# Recognition of a winged helix regulator by a minibinder

The target was a winged helix family transcriptional regulator from Burkholderiales, or possibly one domain of it. The binder was a 92-residue miniprotein. All structures and binding effects described here came from computation, not from experiment.

Target sequence: MTDGALKVDFENQRVTVDGRPVDLTPLEWRVVERLAHESGRAVARSEIAQLIGGDAGAASDNAVAVHLYNLRRKLGRHAIETIRGRGFRIRL

Starting binder: MKFVKKVLESRGFSVSFEKLSDGTLKVTISGDLSKLSKKEIDKKFAKIEKKFEKKKKKLKGQKRQNLKIILAAFALHFEEYGAGELEIILPQ

Co-folded model of the target and the binder:
């Protein structure tokens, strides 16, 4: 079975796991949205860093690690896969 | 940080700390999980995470943030690579 039925609703900006809503910060939503948009393909770590940093420039490696770790805690440990040499991919 | 060293070294990792000339702290963590099964690795991480979360609740400010960074970087690195050396640069 999937790591809980992870579903992304782009229109309403909502995420559910096994039918239960997951509370995401606006920044967490943007990261999930980007990953879900590229479902089936890895999103580069550098792209995630840029997304997290916004106008301030690319986020540090520390910040990327913390954000991805927090997302895995909220969505399931296996919801966001690490693809060696490529980046990160969401499992929908 | 004596807590990080105690928790990780008791579980087979090597941890060192070096205060850099600019006042930042370099944390070096090395280990090799290649001989462990996925189930054994998940169990080991769950125990480490539980101890870090308990300690994090007792800390405030930069000390709490540093513990969050260490856990996140540690988990992502060893989940991705399973072995090797991780360096983390922290503010003091």
């Amino acid at each position: 079975m999937t790591d809980g039925a992870l579903k992304v609703d782009f229109e309403n900006q909502r995420v559910t796991v096994d039918g239960r809503p997951v509370d995401l910060t606006p920044l967490e939503w943007r990261v999930v949205e980007r990953l879900a948009h590229e479902s089936g393909r890895a999103v580069a770590r550098s792209e995630i860093a840029q997304l997290i940093g916004g106008d301030a420039g690319a986020a540090s490696d520390n910040a990327v690690a913390v954000h991805l770790y927090n997302l895995r805690r909220k969505l399931g440990r296996h919801a966001i896969e690490t693809i060696r040499g490529r980046g990160f991919r969401i499992r929908l | 940080m004596k807590f990080v060293k105690k928790v990780l070294e008791s579980r087979g990792f090597s941890v060192s700390f070096e205060k850099l000339s600019d006042g930042t702290l370099k944390v070096t963590i090395s280990g090799d999980l290649s001989k462990l099964s996925k189930k054994e690795i998940d169990k080991k991480f769950a125990k480490i995470e539980k101890k870090f979360e308990k300690k994090k609740k007792k800390l405030k400010g930069q000390k709490r943030q540093n513990l969050k960074i260490i856990l996140a970087a540690f988990a992502l690195h060893f989940e991705e690579y399973g072995a090797g050396e991780l360096e983390i640069i922290l503010p003091q």

The site centred on a helical stretch of the target from Asp61 to Arg73, where Ala65, Val66, Leu68 and Tyr69 offered a largely nonpolar surface. Thr82 and Phe88 adjoined it from strands, while Arg45, Arg72, Arg73, Arg77 and Arg84 made the surroundings positively charged.

The starting binder laid helix 3 across this surface, packing through Ile69, Leu71, Ala72, Ala75 and Leu76. Its Glu79, and Glu49 on helix 2, formed salt bridges with target arginines. Each variant was made from, and compared with, the current lead, meaning the best design up to that point.

## Helix 3 around target Val66 and Tyr69

The mutation Ala75Ile, in binder helix 3, was predicted to improve binding greatly. Alanine had already rested against target Tyr69, and isoleucine kept that partner, probably covering the aromatic ring more fully with its larger, branched side chain. Nearby, binder Glu53 gained a hydrogen bond to Tyr69 and contact with target Arg73, and binder Lys68 reached target Val66, although binder Glu79 lost its salt bridge to target Arg77. This variant became the current lead.

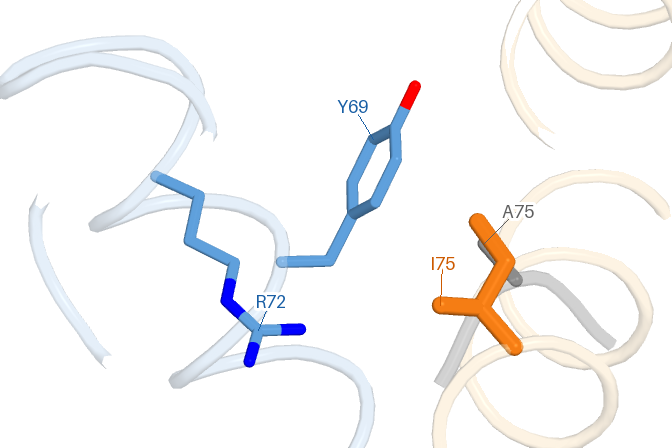
Ala75Ile beside target Tyr69 and Arg72, with the old side chain in gray, the new one in orange and target residues in blue. Each close-up shows one of several predicted models, with close polar atoms joined by dashes; the text follows the consensus of the predictions, so the two can differ.

With Ala46Gln in helix 2 and Lys68Phe in helix 3, predicted affinity was lower. Glutamine settled against target Arg77, which alanine had only grazed. Phenylalanine spread over target Val66, Tyr69, Asn70 and Arg73 and gave up the lysine's hydrogen bond to Asn70. Meanwhile, binder Glu49 lost its salt bridge to target Arg73, and binder Glu53 its hydrogen bond to Tyr69. The ring may have crowded this polar network, but the effects of the two mutations could not be separated. Neither was kept.

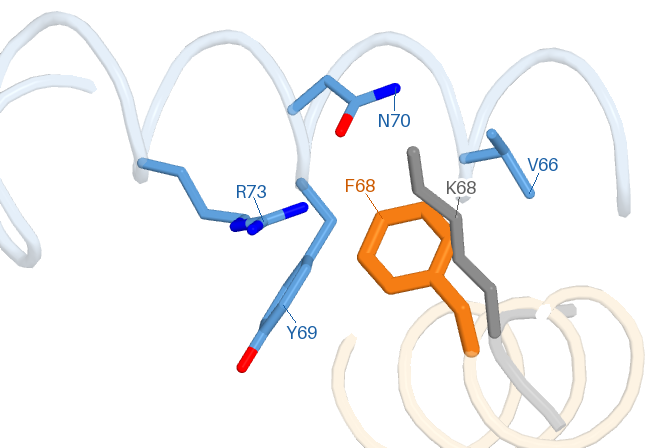
Lys68Phe with target Val66, Tyr69, Asn70 and Arg73.

The helix 3 pair Lys68Glu and Leu71Tyr was predicted to be very harmful. Glutamate still touched target Val66 but made no hydrogen bond to Asn70, and tyrosine took over the leucine's contact with target Tyr69. Binder Glu49 lost both its packing against Tyr69 and its salt bridge to target Arg77. Either a bulkier ring or an added negative charge could have unsettled that neighbourhood. The lead was unchanged.

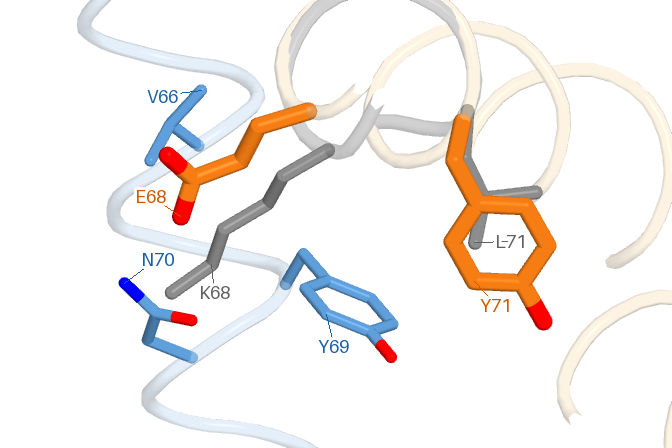
Lys68Glu and Leu71Tyr with target Val66, Tyr69 and Asn70.

When Leu71Ile was combined with Tyr81Asn, also in helix 3, the modelled interface improved. Isoleucine lay against target Tyr69 as leucine had, and position 81 remained at the fringe of target Arg84. The only new contact was packing between binder Glu53 and Tyr69, so the contacts offered little to explain the gain or assign it to either mutation. Both were carried forward in the new lead.

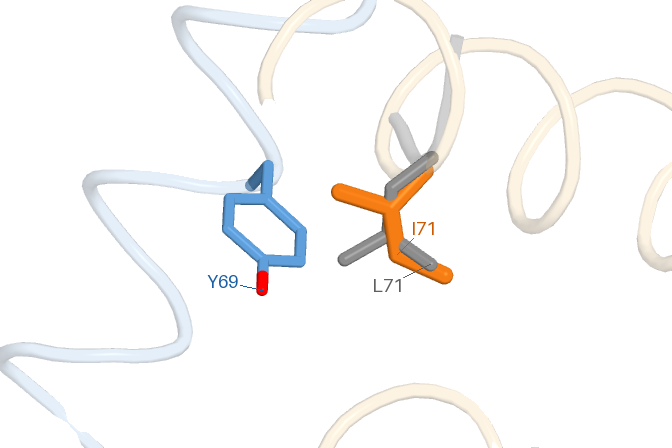
Leu71Ile next to target Tyr69.

## The arginine-rich rim

Glu53Ile in helix 2, together with Glu79Asn in helix 3, was predicted to impair binding severely. Glu53 had hydrogen-bonded to target Tyr69 and paired with target Arg73, both of which isoleucine scarcely reached. Glu79 had tied several parts of the target together through a salt bridge to Arg72, a hydrogen bond to Thr82 and a backbone hydrogen bond to Arg84. The shorter, neutral asparagine kept only the packing against Thr82. Losing that link was a plausible cause, though this variant did not isolate it, and the pair was set aside.

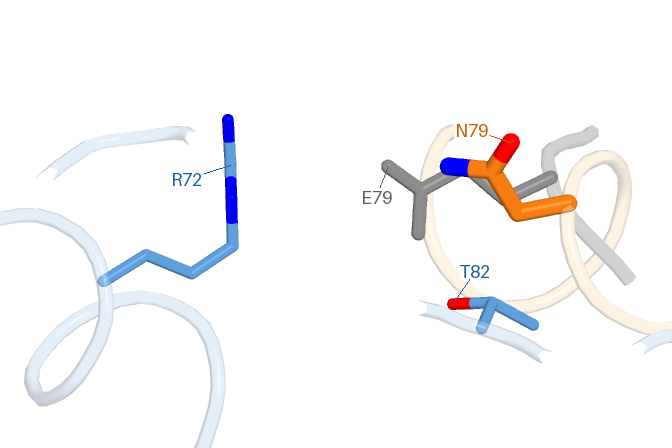
Glu79Asn with target Arg72 and Thr82.

Ile41Leu and Ala46Arg, both in helix 2, left predicted affinity about the same. Position 41 stayed marginal to target Arg84. The new arginine leaned against target Arg77, where added packing may have been offset by repulsion between like charges. A salt bridge from binder Lys38 to target Glu81 and a backbone hydrogen bond from binder Phe78 to target Arg84 also appeared, without net benefit. The current lead stood.

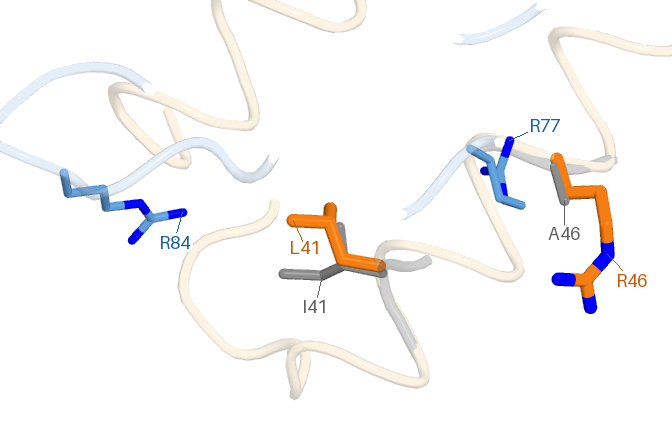
Ala46Arg and Ile41Leu with target Arg77 and Arg84.

## Along the target helix from Asp61 to Arg73

A variant combining Ile71Leu and Ala73Arg in helix 3 with Glu85Thr in strand 3 had higher predicted affinity. Binder Ala73 had hardly reached target Ala65, whereas arginine extended along Asp61, Asn62 and Ala65 and hydrogen-bonded to Asn62, despite approaching the positive charge of target Arg45. The restored Leu71 still met target Tyr69, while binder Glu53 lost its packing on that ring. Position 85 had no lasting contact before or after. The arginine's reach was the likeliest source of the gain, although it was not tested alone. All three mutations passed into the new lead.

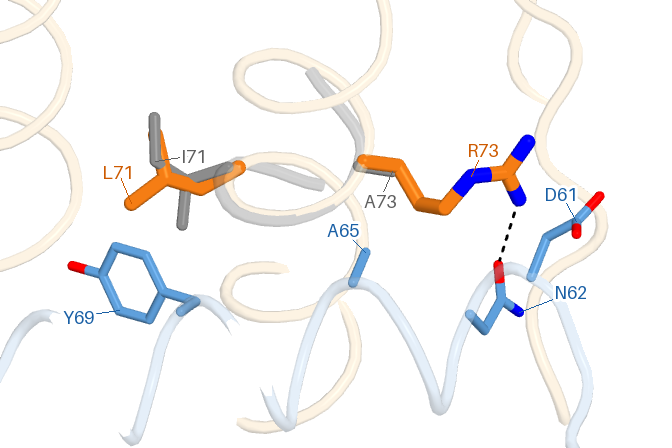
Ala73Arg and Ile71Leu with target Asp61, Asn62, Ala65 and Tyr69.

On its own, Glu53Leu in helix 2 was predicted to be harmless, with no real gain. Leucine gave up the hydrogen bond to target Tyr69 and the salt bridge to target Arg73, and only brushed those residues. The glutamate's bonds therefore seemed dispensable, perhaps because exposed polar groups interact nearly as well with water. This also pointed to Glu79Asn as the more likely culprit in the earlier pairing with Glu53Ile. The lead kept Glu53.

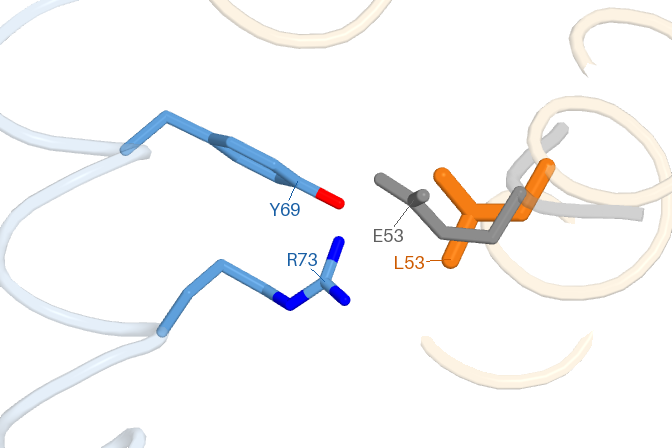
Glu53Leu with target Tyr69 and Arg73.

The modelled interface was about as good after Lys68Leu in helix 3 as before. Leucine preserved the contact with target Val66 and exchanged the hydrogen bond to Asn70 for packing against Tyr69, which binder Glu53 also packed against again. Nonpolar contact apparently could stand in for the polar bond, suggesting that the earlier variants at position 68 had not suffered merely from losing lysine. The mutation was not adopted.

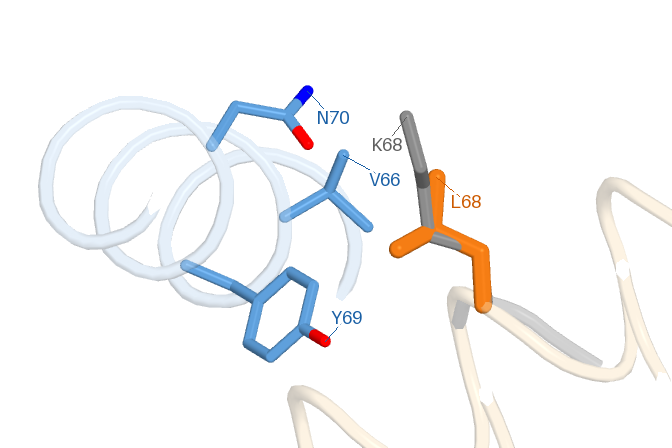
Lys68Leu with target Val66, Tyr69 and Asn70.

Predicted affinity was far lower with Glu53Lys in helix 2. The salt bridge to target Arg73 gave way to a close approach of positive charges, and the hydrogen bond to Tyr69 disappeared. Binder Lys68 also lost hold of target Val66 and Asn70. Since neutral leucine had been tolerated at position 53, repulsion was a better explanation than the missing glutamate. The lead stayed as it was.

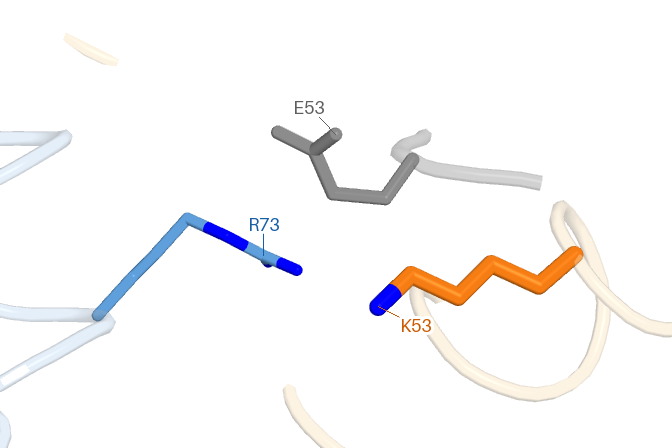
Glu53Lys near target Arg73, with the old binder laid onto the new pose.

## The central patch and its polar borders

Glu79Asn in helix 3, this time with Ile88Gln in strand 3, was predicted to be highly harmful. The variant could not be placed reliably on the target, so its contacts were unknown. In the lead, Ile88 had only skimmed target Asn62, while Glu79 had engaged Arg72, Thr82 and Arg84. Suspicion again fell on the loss of Glu79, although a polar residue in strand 3 might also have weakened the binder's fold. Both mutations were dropped.

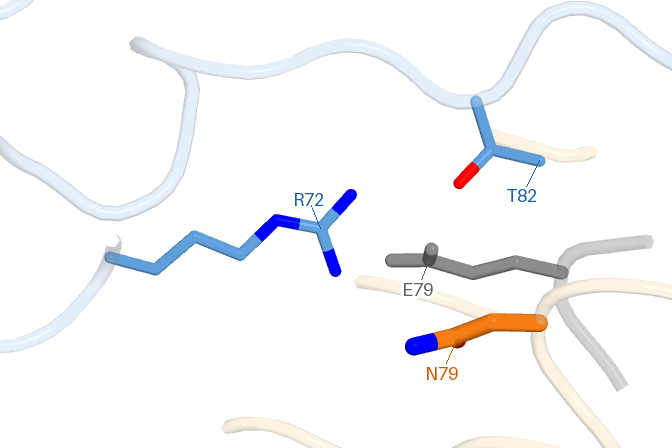
Glu79Asn with target Arg72 and Thr82, the variant laid onto the earlier design's pose.

With Glu49Val in helix 2, Leu76Glu in helix 3 and Gly82Ser in a loop, the modelled interface deteriorated sharply. Valine could not reproduce the hydrogen bond from Glu49 to target Tyr69 or its salt bridges to target Arg73 and Arg77. Leu76 had nestled among target Ala65, Leu68 and Phe88, and glutamate abandoned that nonpolar patch to pair with Arg45. Position 82 lost only a glancing contact with target Arg84. New salt bridges from binder Asp42 and Glu79 to target Arg77 did not rescue the variant, which was rejected. The losses at positions 49 and 76 were both credible causes.

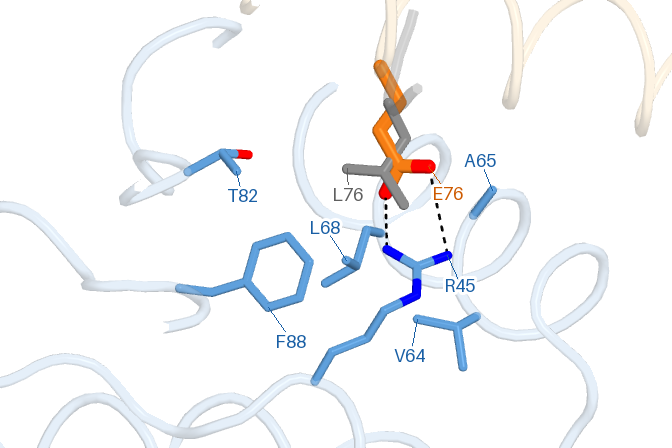
Leu76Glu among target Arg45, Val64, Ala65, Leu68, Thr82 and Phe88.

Together, Glu49Thr in helix 2, Leu71Thr in helix 3 and Ile88Gln in strand 3 were predicted to impair binding greatly. No dependable arrangement of the complex emerged. Threonine lacks both the charge with which Glu49 had held target Arg73 and Arg77 and the nonpolar bulk that Leu71 had set against Tyr69. However, Ile88Gln had now appeared in two variants that could not be placed, so it might have contributed despite its slight contact with the target. None of these mutations was retained.

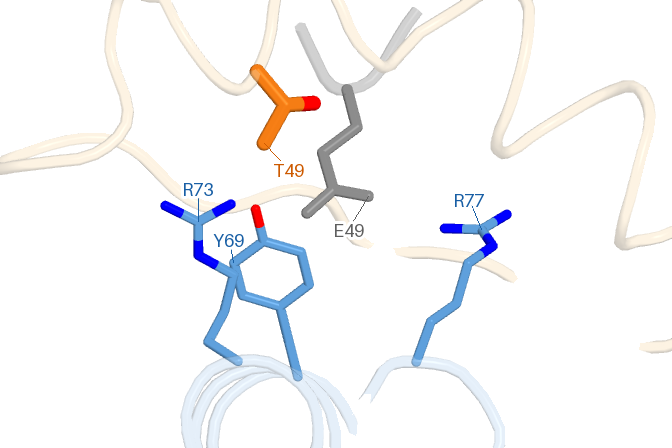
Glu49Thr with target Tyr69, Arg73 and Arg77, the variant superposed on the earlier design's pose.

Glu53Asp in helix 2, with Ala72Val and Asn81Glu in helix 3, gave lower predicted affinity. Aspartate kept the salt bridge to target Arg73 but not the hydrogen bond to Tyr69, and position 81 stayed peripheral to target Arg84. Valine touched target Ala65, Val66 and Tyr69 just as alanine had, yet binder Lys68 came away from Val66 and binder Ile75 from Tyr69. A larger residue at this close-fitting position may have propped the helices apart, though it was not tried alone. The current lead remained.

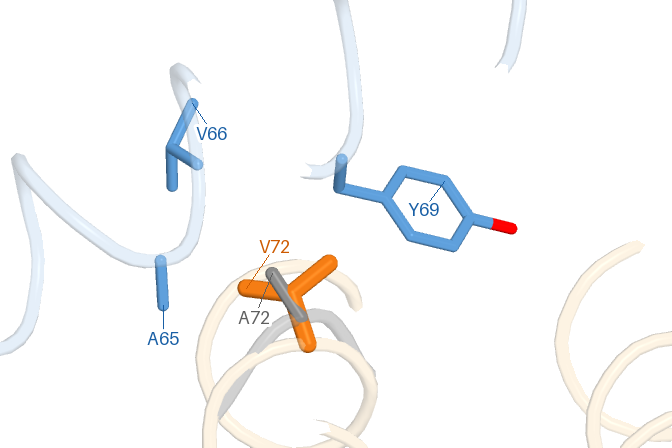
Ala72Val against target Ala65, Val66 and Tyr69.

## The edge near target Thr82 and Arg84

The combination of Phe45Glu in helix 2 with Phe78Gly and Glu80Ile in helix 3 was predicted to be harmful. Neither phenylalanine had made much contact with the target, nor did the replacements. Glu80 had paired with target Arg45 and rested on Thr82, whereas isoleucine found no stable partner. Binder Leu76 also slipped off target Phe88. The cost could have come from these losses or from removing aromatic residues that supported the binder's own structure, and the variant was not kept.

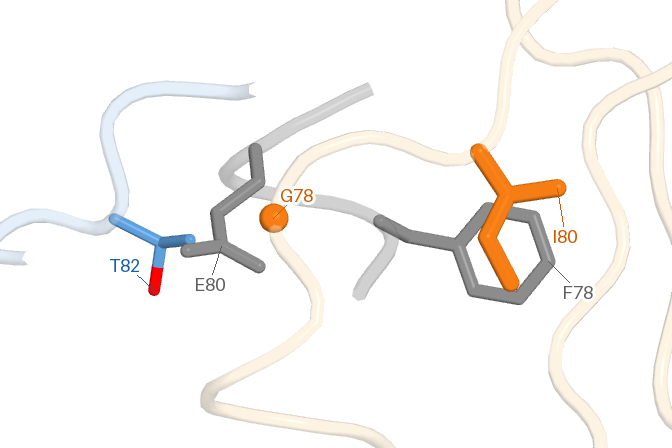
Glu80Ile and Phe78Gly near target Thr82, with the old binder laid onto the new pose.

The single mutation Phe78Ile in helix 3 made predicted affinity much lower. The binder no longer took up a well-defined position, although Phe78 had made only passing contact with target Arg84. Interface contacts did not explain this result. The ring may have braced the binder internally in a way that isoleucine could not, which would also fit the variant containing glycine there. The lead retained Phe78.

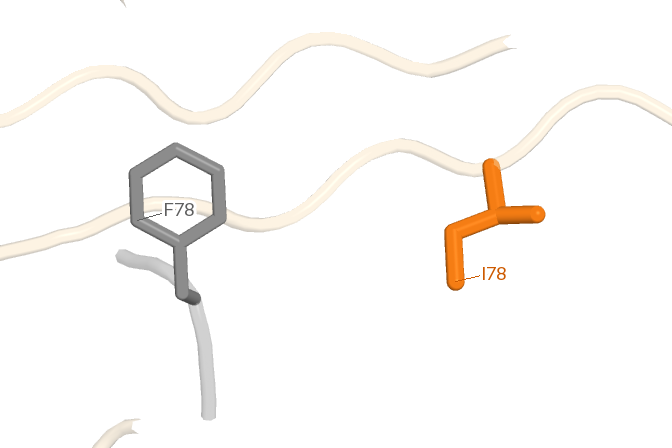
Phe78Ile, with the variant laid onto the earlier design's pose and no target residue close enough to be drawn.

## The interface as a whole

The best design overall was the lead formed by Ile71Leu, Ala73Arg and Glu85Thr. Because position 71 had returned to leucine, it differed from the start by Ala73Arg, Ala75Ile, Tyr81Asn and Glu85Thr. Its predicted affinity was far higher than that of the starting binder, and its interface was modelled with confidence.

Final binder: MKFVKKVLESRGFSVSFEKLSDGTLKVTISGDLSKLSKKEIDKKFAKIEKKFEKKKKKLKGQKRQNLKIILARFILHFEENGAGTLEIILPQ

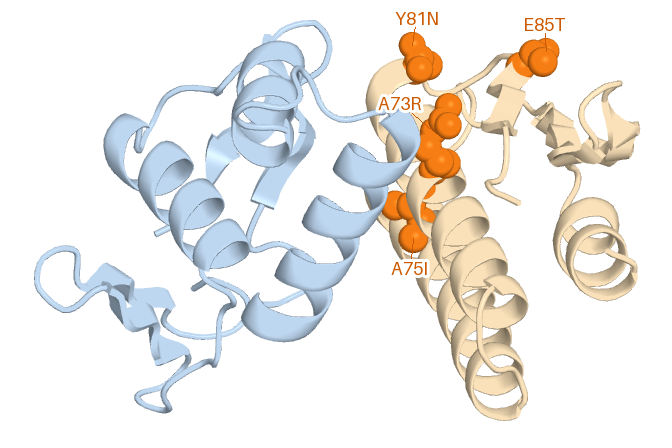
The final complex, with the target in pale blue, the binder in pale orange and side chains that differ from the start as orange spheres.

The predictions favored a binder helix with a closely fitted nonpolar face: isoleucine at 75 and leucine or isoleucine at 71 against target Tyr69, a small alanine at 72, and leucine at 76 on the patch around target Leu68 and Phe88. Of these, only Ile75 was established by a single mutation. Beside target Asn62, the favored arrangement included a long, hydrogen-bonding arginine at binder position 73, packing from binder Ile69 and a backbone hydrogen bond from binder Ile89.

Around that face, the predictions favored glutamates at binder positions 49, 79 and 80 to meet the target's arginines, although the evidence came from combined mutations. Position 53 accepted glutamate or leucine, and position 68 lysine or leucine. The results argued most directly against a positive charge at 53 and against replacing Phe78, despite its minor contact with the target. More tentatively, they disfavored extra bulk at 72, a charge at 76, aromatic rings at 68 or 71, and a polar replacement for Ile88.